# Designing a nanobody against methylmalonic aciduria and homocystinuria type D protein

Target, from Cyanophyceae: MQYSIHPPTPFLLRHRDKLLPEWSCSIGSVLVMLQHSGCSLVKRTDTTEARKNQLRQNFLALADKIAACLHGSGHWADVFDPKTGLPIYSKPGILELDDVAVVCACLGYDTVQVEGCSVIVHPTWGTAVYPSVVVASADPERVQRVVNSLMVGGWVENISLRRERSEYHHSFKGCGSLIQ

Starting nanobody, with both chains numbered sequentially: EVQLVESGGGLVQPGGSLRLSCAASGVISNIYNVGWFRQAPGKGREFVATHYTLDGEVRTNYADSVKGRFTISRDNAGNSVYLQMNSLRAEDTAVYYCLFIRHAYDVELGRLRYWGQGTQVTVSS

Folding the sequences together gives this model.
Amino acid sequence: MQYSIHPPTPFLLRHRDKLLPEWSCSIGSVLVMLQHSGCSLVKRTDTTEARKNQLRQNFLALADKIAACLHGSGHWADVFDPKTGLPIYSKPGILELDDVAVVCACLGYDTVQVEGCSVIVHPTWGTAVYPSVVVASADPERVQRVVNSLMVGGWVENISLRRERSEYHHSFKGCGSLIQ
Amino acid sequence: EVQLVESGGGLVQPGGSLRLSCAASGVISNIYNVGWFRQAPGKGREFVATHYTLDGEVRTNYADSVKGRFTISRDNAGNSVYLQMNSLRAEDTAVYYCLFIRHAYDVELGRLRYWGQGTQVTVSS
Repeated sequence: MQYSIHPPTPFLLRHRDKLLPEWSCSIGSVLVMLQHSGCSLVKRTDTTEARKNQLRQNFLALADKIAACLHGSGHWADVFDPKTGLPIYSKPGILELDDVAVVCACLGYDTVQVEGCSVIVHPTWGTAVYPSVVVASADPERVQRVVNSLMVGGWVENISLRRERSEYHHSFKGCGSLIQ
Repeated sequence: EVQLVESGGGLVQPGGSLRLSCAASGVISNIYNVGWFRQAPGKGREFVATHYTLDGEVRTNYADSVKGRFTISRDNAGNSVYLQMNSLRAEDTAVYYCLFIRHAYDVELGRLRYWGQGTQVTVSS
């Protein structure tokens, strides 16, 4: 698993009320998580759907621990369900989050169009990647401290040192990510 | 639908005390975080106190503005949370909201975050 921690993108700041209507504070950071799926997730089969479900459960288990630390510190934190694009801790708004767009904005990864959907092209894993997003009111340094305190051994790689591009381009893509 | 119900708010003089209570109207399983937030007129909800479990260890945390004056507690069954407020000040005037959060084991099992409707606390001479 790879992760990176970023300041909020202009899109997240602009649309917070539509994404997270219960929040009374600003988004201070975005946590991006990437899992290697071992196979391309582009094609919807029983096998790829089962893999997505396992990767979603892996994410939710880790995100639950991160959110617990942040909530315990009095910060707001929410986890966007990769299946729905909706927050799981607070009442959903009218906008669904596009995990692919967040990854592109934060990490600058390329995408390819597959059947009208944008798919991330990971520099090492290609299209065998499962993206997921956590947001918090805490700044990136505090979120990094939380992740450090939860240390999961050597299988969680910090990629935050990769710079986002100087020009962010945000759009909602067709069906969002291929992850449901 | 399970609801959180706050009680114990009211009007009190500076230096006085109040005890807020919050109870769930039904059973909410796997609650790991209970807390209190407050909202003064024209402001956002601000953190007051939490009582949470991390890796089997119970912890509490307080906003700096209330440390030493406020105490959060939770009953043995875990369905009720309390806020003892001592040495109350005018700046403590707000609507107080309780918050329950459960573990994210499976989001299809229902809502993970529960807010109460709020109880008014007014500190005035």

All structures and binding outcomes here are predictions, with no measured affinities behind them.

## The CDR3 loop

What happens when the binder's Tyr105 is changed to Met? Computed binding stays about level. Tyrosine only grazes target Gln57, whereas the flexible methionine settles against target Leu60 and Ala61. The added packing brings no clear benefit, so the starting design remains the current lead.

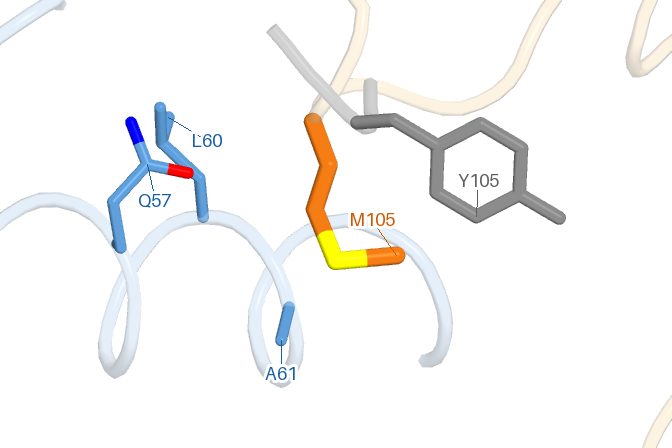
Tyr105 to Met, with the old side chain in gray, the new one in orange and target Gln57, Leu60 and Ala61 in blue. Dashes in these pictures mark polar contacts in a single prediction; some don't hold up in repeat predictions, and the text doesn't count them.

How does His103 to Ser fare? Predicted affinity falls sharply. Histidine packs against target Asp64 and hydrogen-bonds to it, and serine may be too short to do the same. This variant cannot be placed reliably on the target, so the explanation is tentative.

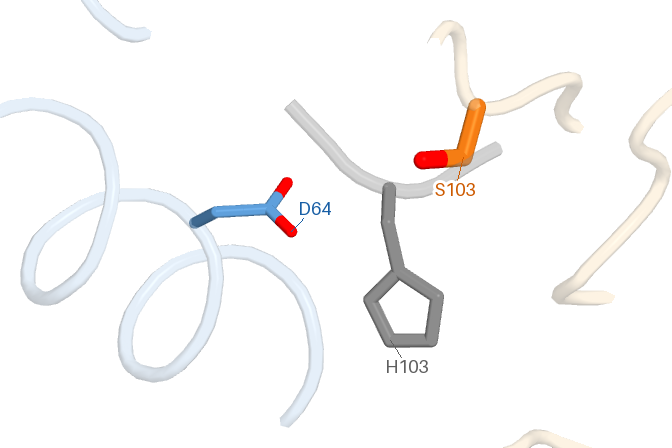
His103 to Ser, shown with target Asp64.

What does Arg113 to Leu do? Computed binding goes up, and this variant becomes the current lead. Arginine lies against target Trp76, Tyr89 and Ser90, while leucine packs against Tyr89 alone. A nonpolar side chain may suit this aromatic surface better than a charge with no salt-bridge partner.

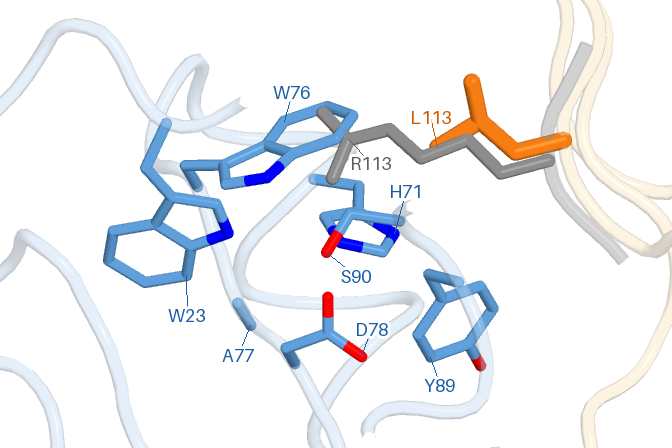
Arg113 to Leu amid target residues including Trp76, Tyr89 and Ser90.

With Leu113 in place, what is the effect of Leu109 to Tyr? The predicted effect is strongly negative. Leu109 has no consistent contact with the target, and the variant yields no trustworthy binding arrangement, so the contacts leave the cause open.

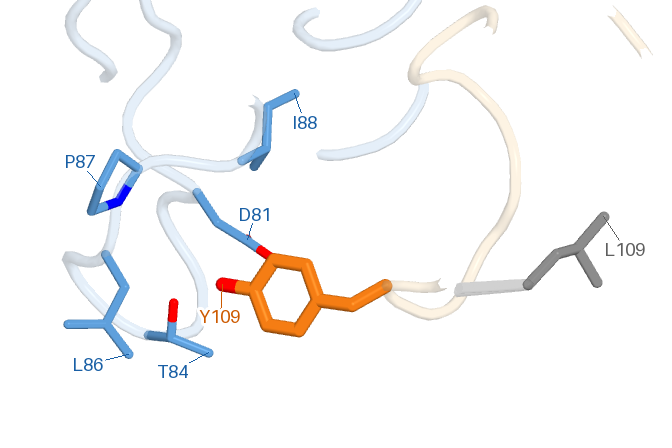
Leu109 to Tyr, overlaid on the earlier design's pose, with target Asp81, Thr84, Leu86, Pro87 and Ile88.

## CDR2, CDR1 and the target helix

How does the CDR2 mutation Tyr52 to Trp turn out? Predicted affinity rises substantially, making this the current lead. Tyrosine rests on target Gly72. Tryptophan spreads across Ala68, Cys69 and Gly72 and hydrogen-bonds to the Gly72 backbone. These small residues probably leave room for a broad ring to lie close to the helix. The binder's framework Arg45 also gains contacts with target Ser24 and Trp76.

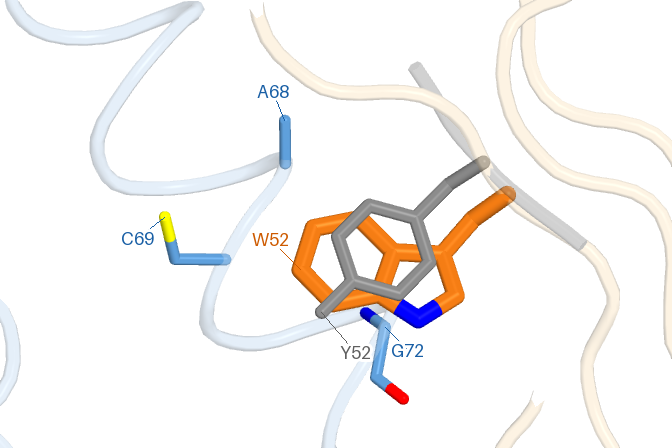
Tyr52 to Trp beside target Ala68, Cys69 and Gly72.

What follows from pairing Tyr32 to Gln in CDR1 with Ala104 to Tyr in CDR3? The variant is a far poorer predicted binder. Tyr32 packs against target Ala68 and hydrogen-bonds to His71, and glutamine keeps neither contact. At 104, the bulky tyrosine merely brushes target Asp64, much as alanine does. The lost Tyr32 contacts are a plausible cause, but either mutation could be responsible.

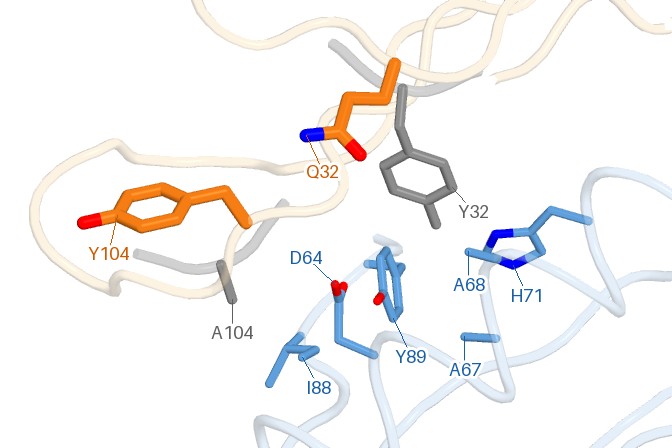
Tyr32 to Gln and Ala104 to Tyr, with target residues including Asp64, Ala68, His71 and Ile88.

What about Trp52 to Ser? Computed binding goes down steeply. Serine hardly reaches target Gly72, giving up the ring's coverage of Ala68 and Cys69 and its hydrogen bond. This supports the idea that the patch needs a large side chain.

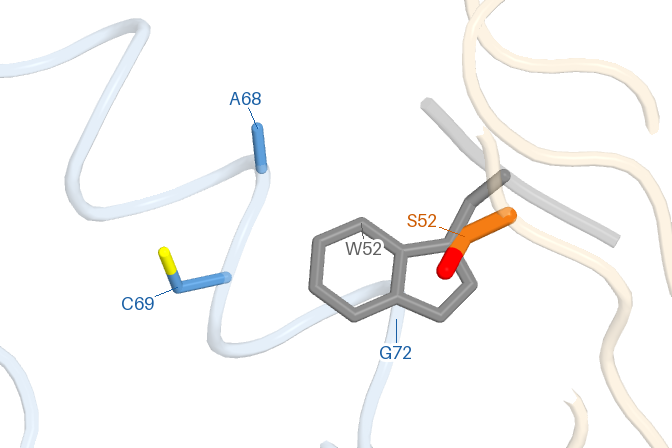
Trp52 to Ser next to target Ala68, Cys69 and Gly72.

## The middle of CDR3

What does Leu109 to Tyr do in the lead that carries Trp52? Predicted affinity again falls a long way. Neither side chain touches the target consistently, though the binder's nearby Arg111 loses its salt bridge to target Glu22. An effect on the loop's shape is possible, but direct contacts do not explain the result.

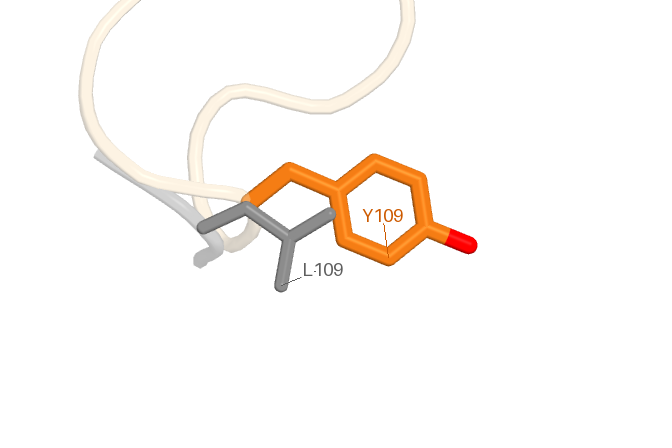
Leu109 to Tyr, with no target residue near enough to draw.

What comes of Val107 to Asp? The predicted effect is heavily negative. Valine lightly touches target Arg56 and Leu60, while aspartate makes no lasting contact and forms no salt bridge with that arginine. Binder Arg45 also lets go of target Ser24 and Trp76. The new charge may unsettle how the loop sits.

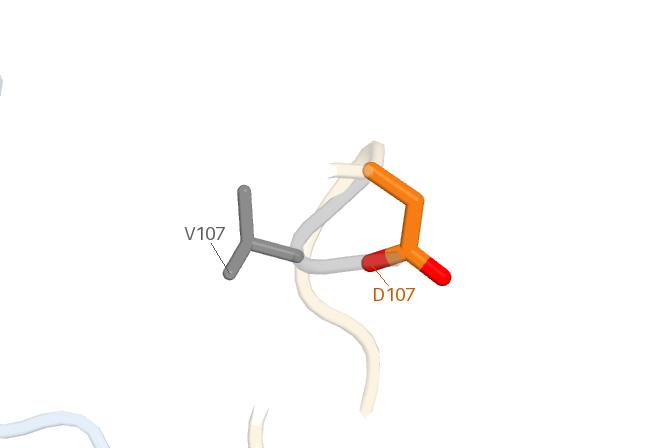
Val107 to Asp, with the earlier binder overlaid on the new pose and no target residue close enough to show.

## Along the helix from target Asp64 to Gly72

How do Asn33 to Thr in CDR1 and Trp52 to Leu fare together? They give a poorer predicted binder. Threonine, like asparagine, only skims the helix. Leucine still packs against target Ala68 and Gly72, but lacks tryptophan's Cys69 contact and hydrogen bond. That fits a preference for the larger ring, although the two mutations cannot be separated.

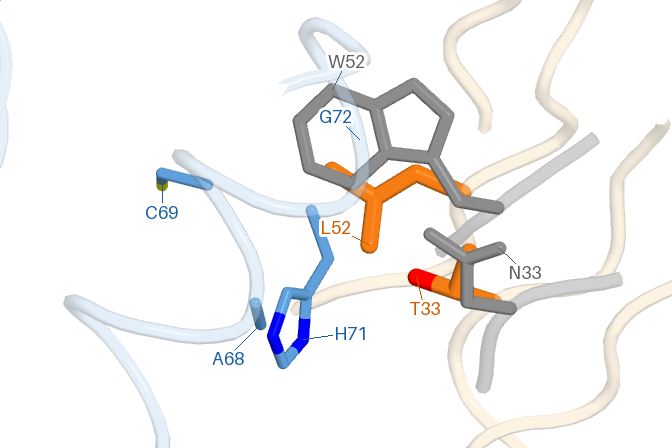
Asn33 to Thr and Trp52 to Leu, with target Ala68, Cys69, His71 and Gly72.

What is the result of His103 to Lys in CDR3? Computed binding goes down markedly. Although lysine could in principle pair with target Asp64, it makes only glancing contact, and histidine's hydrogen bond and packing disappear. Taken with the serine variant, this suggests that histidine's shape matters, and that polarity or positive charge alone is insufficient.

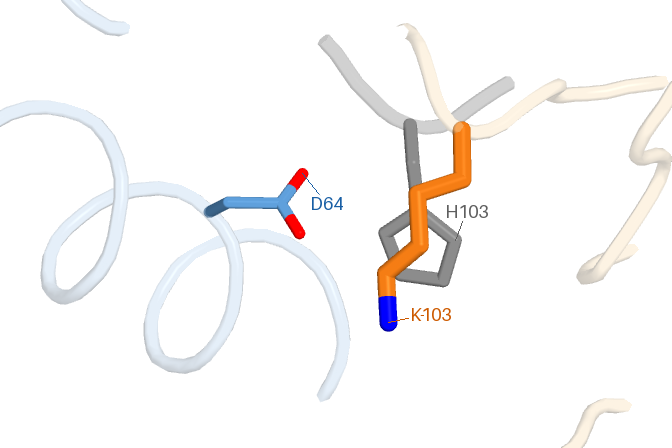
His103 to Lys near target Asp64.

## The target loop at Ile88 and Tyr89

What does Leu112 to His change? Predicted affinity holds roughly steady, and the mutation is not kept. Leucine packs against target Ile88 and Tyr89, and its backbone hydrogen-bonds with theirs. Histidine retains the Tyr89 packing and a hydrogen bond to the Ile88 backbone. Binder Ala104 now packs against both target residues, perhaps compensating.

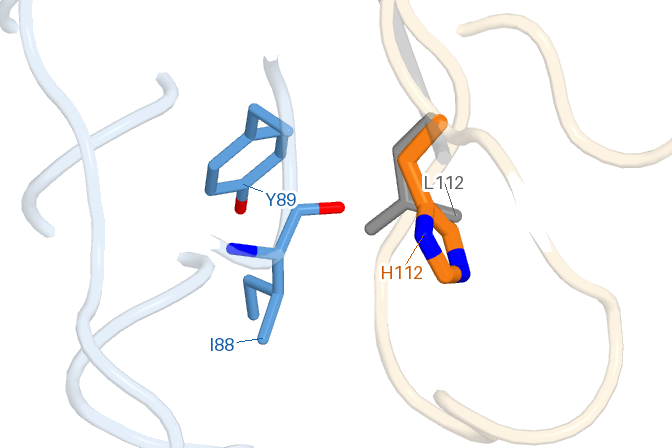
Leu112 to His beside target Ile88 and Tyr89.

What happens when Leu112 to Met is combined with Leu113 to Arg? Predicted affinity falls considerably. Methionine keeps the packing against target Ile88 and Tyr89, but the backbone hydrogen bonds at 112 are lost. Arginine keeps the backbone bond to Tyr89 while packing against target Trp76 instead. The result agrees with the earlier preference for Leu113, though methionine may share the blame.

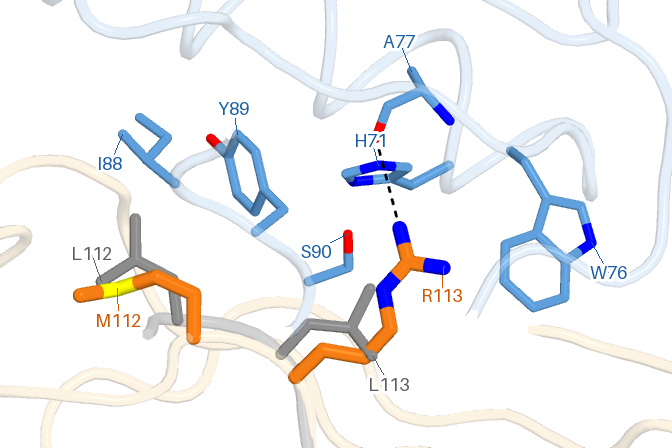
Leu112 to Met and Leu113 to Arg, with target residues including Trp76, Ile88, Tyr89 and Ser90.

## CDR1 and CDR3 around target His71 and Tyr89

How does the pair Tyr32 to Arg and Asn33 to Leu perform? It makes a better predicted binder and becomes the current lead. Arginine preserves tyrosine's contacts with target Ala68 and His71, adding a salt bridge to Asp64 and a hydrogen bond to Tyr89. Leucine packs against target His71, which asparagine scarcely touches. Both the charge pairing and the closer packing could help, and neither is tested alone.

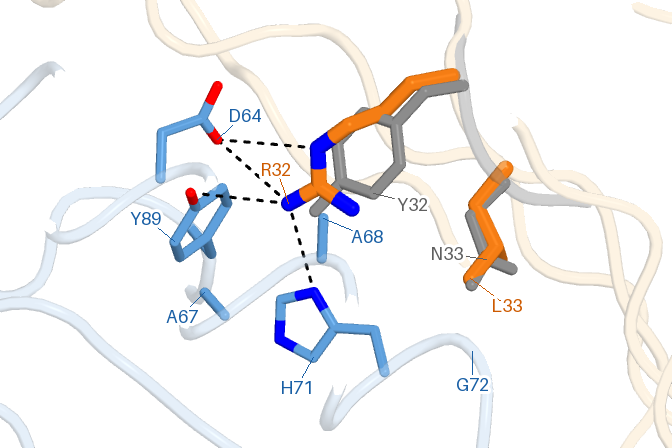
Tyr32 to Arg and Asn33 to Leu, with target residues including Asp64, Ala68, His71 and Tyr89.

Where does Leu113 to Met leave the design? Computed binding is essentially unchanged, so leucine stays. Both side chains pack against target Tyr89. Methionine also reaches Ser90, but the backbone hydrogen bond to Tyr89 drops out. Either nonpolar residue appears to serve here.

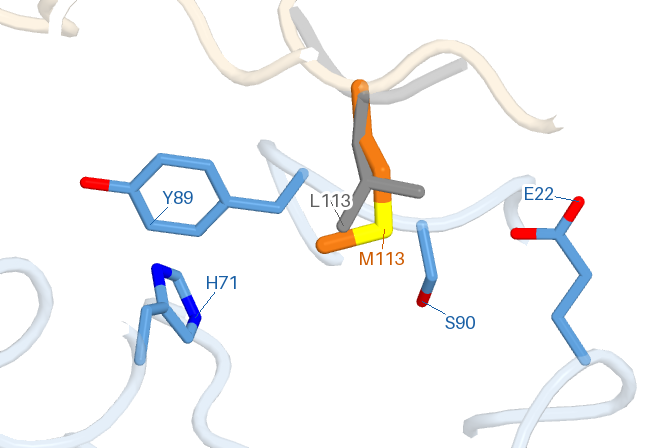
Leu113 to Met among target Glu22, His71, Tyr89 and Ser90.

What does Ile101 to Leu do in CDR3? The predicted effect is negative, and large. Both isomers pack against target His71 and Tyr89. Elsewhere, binder His103 gains a hydrogen bond to target Asp64, while binder Arg45 loses contact with target Trp76. These shifts do not readily explain the drop, though isoleucine's branching near the backbone may matter for fit.

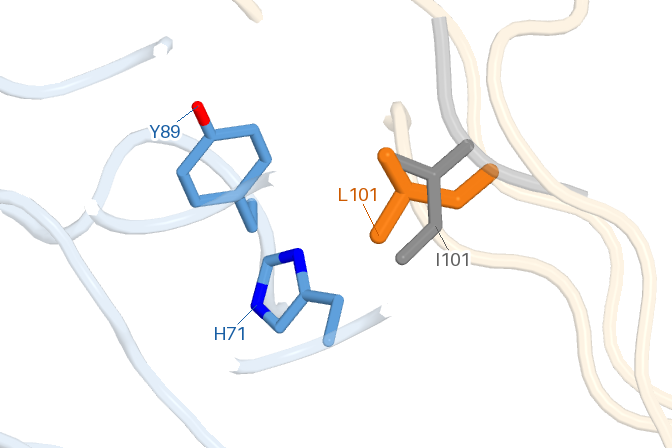
Ile101 to Leu with target His71 and Tyr89.

What is the outcome of Tyr105 to Phe with Val107 to Thr? Predicted affinity barely moves, and the current lead stands. Neither aromatic residue at 105 keeps a contact with the target. Threonine gives up valine's packing against target Ile88 at little apparent cost, perhaps because, unlike aspartate, it is uncharged and shaped like valine.

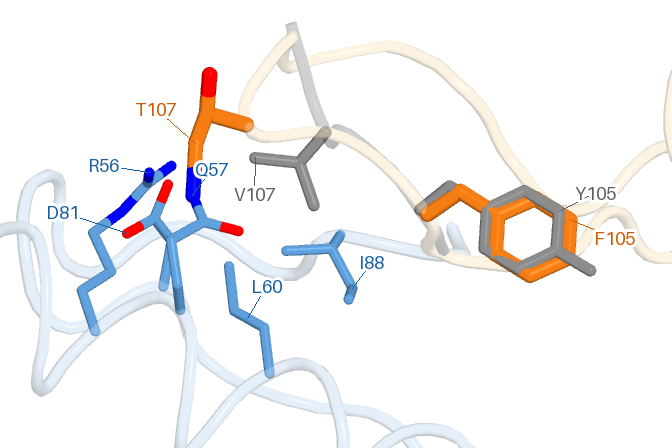
Tyr105 to Phe and Val107 to Thr, with target Arg56, Gln57, Leu60, Asp81 and Ile88.

## What this target wants

The best design carries Tyr32 to Arg, Asn33 to Leu, Tyr52 to Trp and Arg113 to Leu. It is a far better predicted binder than the start, with a confidently modelled interface.

Its sequence: EVQLVESGGGLVQPGGSLRLSCAASGVISNIRLVGWFRQAPGKGREFVATHWTLDGEVRTNYADSVKGRFTISRDNAGNSVYLQMNSLRAEDTAVYYCLFIRHAYDVELGRLLYWGQGTQVTVSS

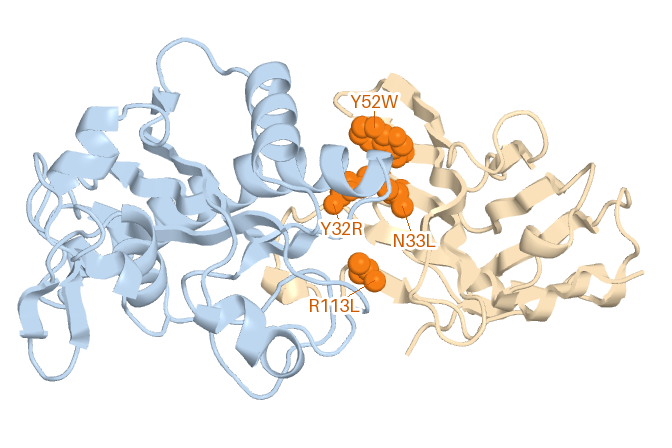
The final complex, with the target pale blue, the binder pale orange and side chains that differ from the start as orange spheres.

On the target helix, the predictions favor tryptophan at binder position 52, covering target Ala68, Cys69 and Gly72. They also favor binder Arg32 and Leu33 as a pair, offering a positive charge to target Asp64 and nonpolar packing to target His71.

Around target Tyr89, they favor isoleucine at binder position 101 and a nonpolar leucine or methionine at 113. Binder position 112 accepts leucine or histidine, both of which hydrogen-bond to the target's backbone. Framework residues complete the interface at target Gly74 and Trp76, while binder position 105 tolerates the changes tried.

In the binder, the predictions argue against a small residue at 52, leucine at 101, aspartate at 107, tyrosine at 109, arginine at 113, and Gln32 combined with Tyr104. They also favor keeping His103 over serine or lysine, even though it is not among the best design's main contacts.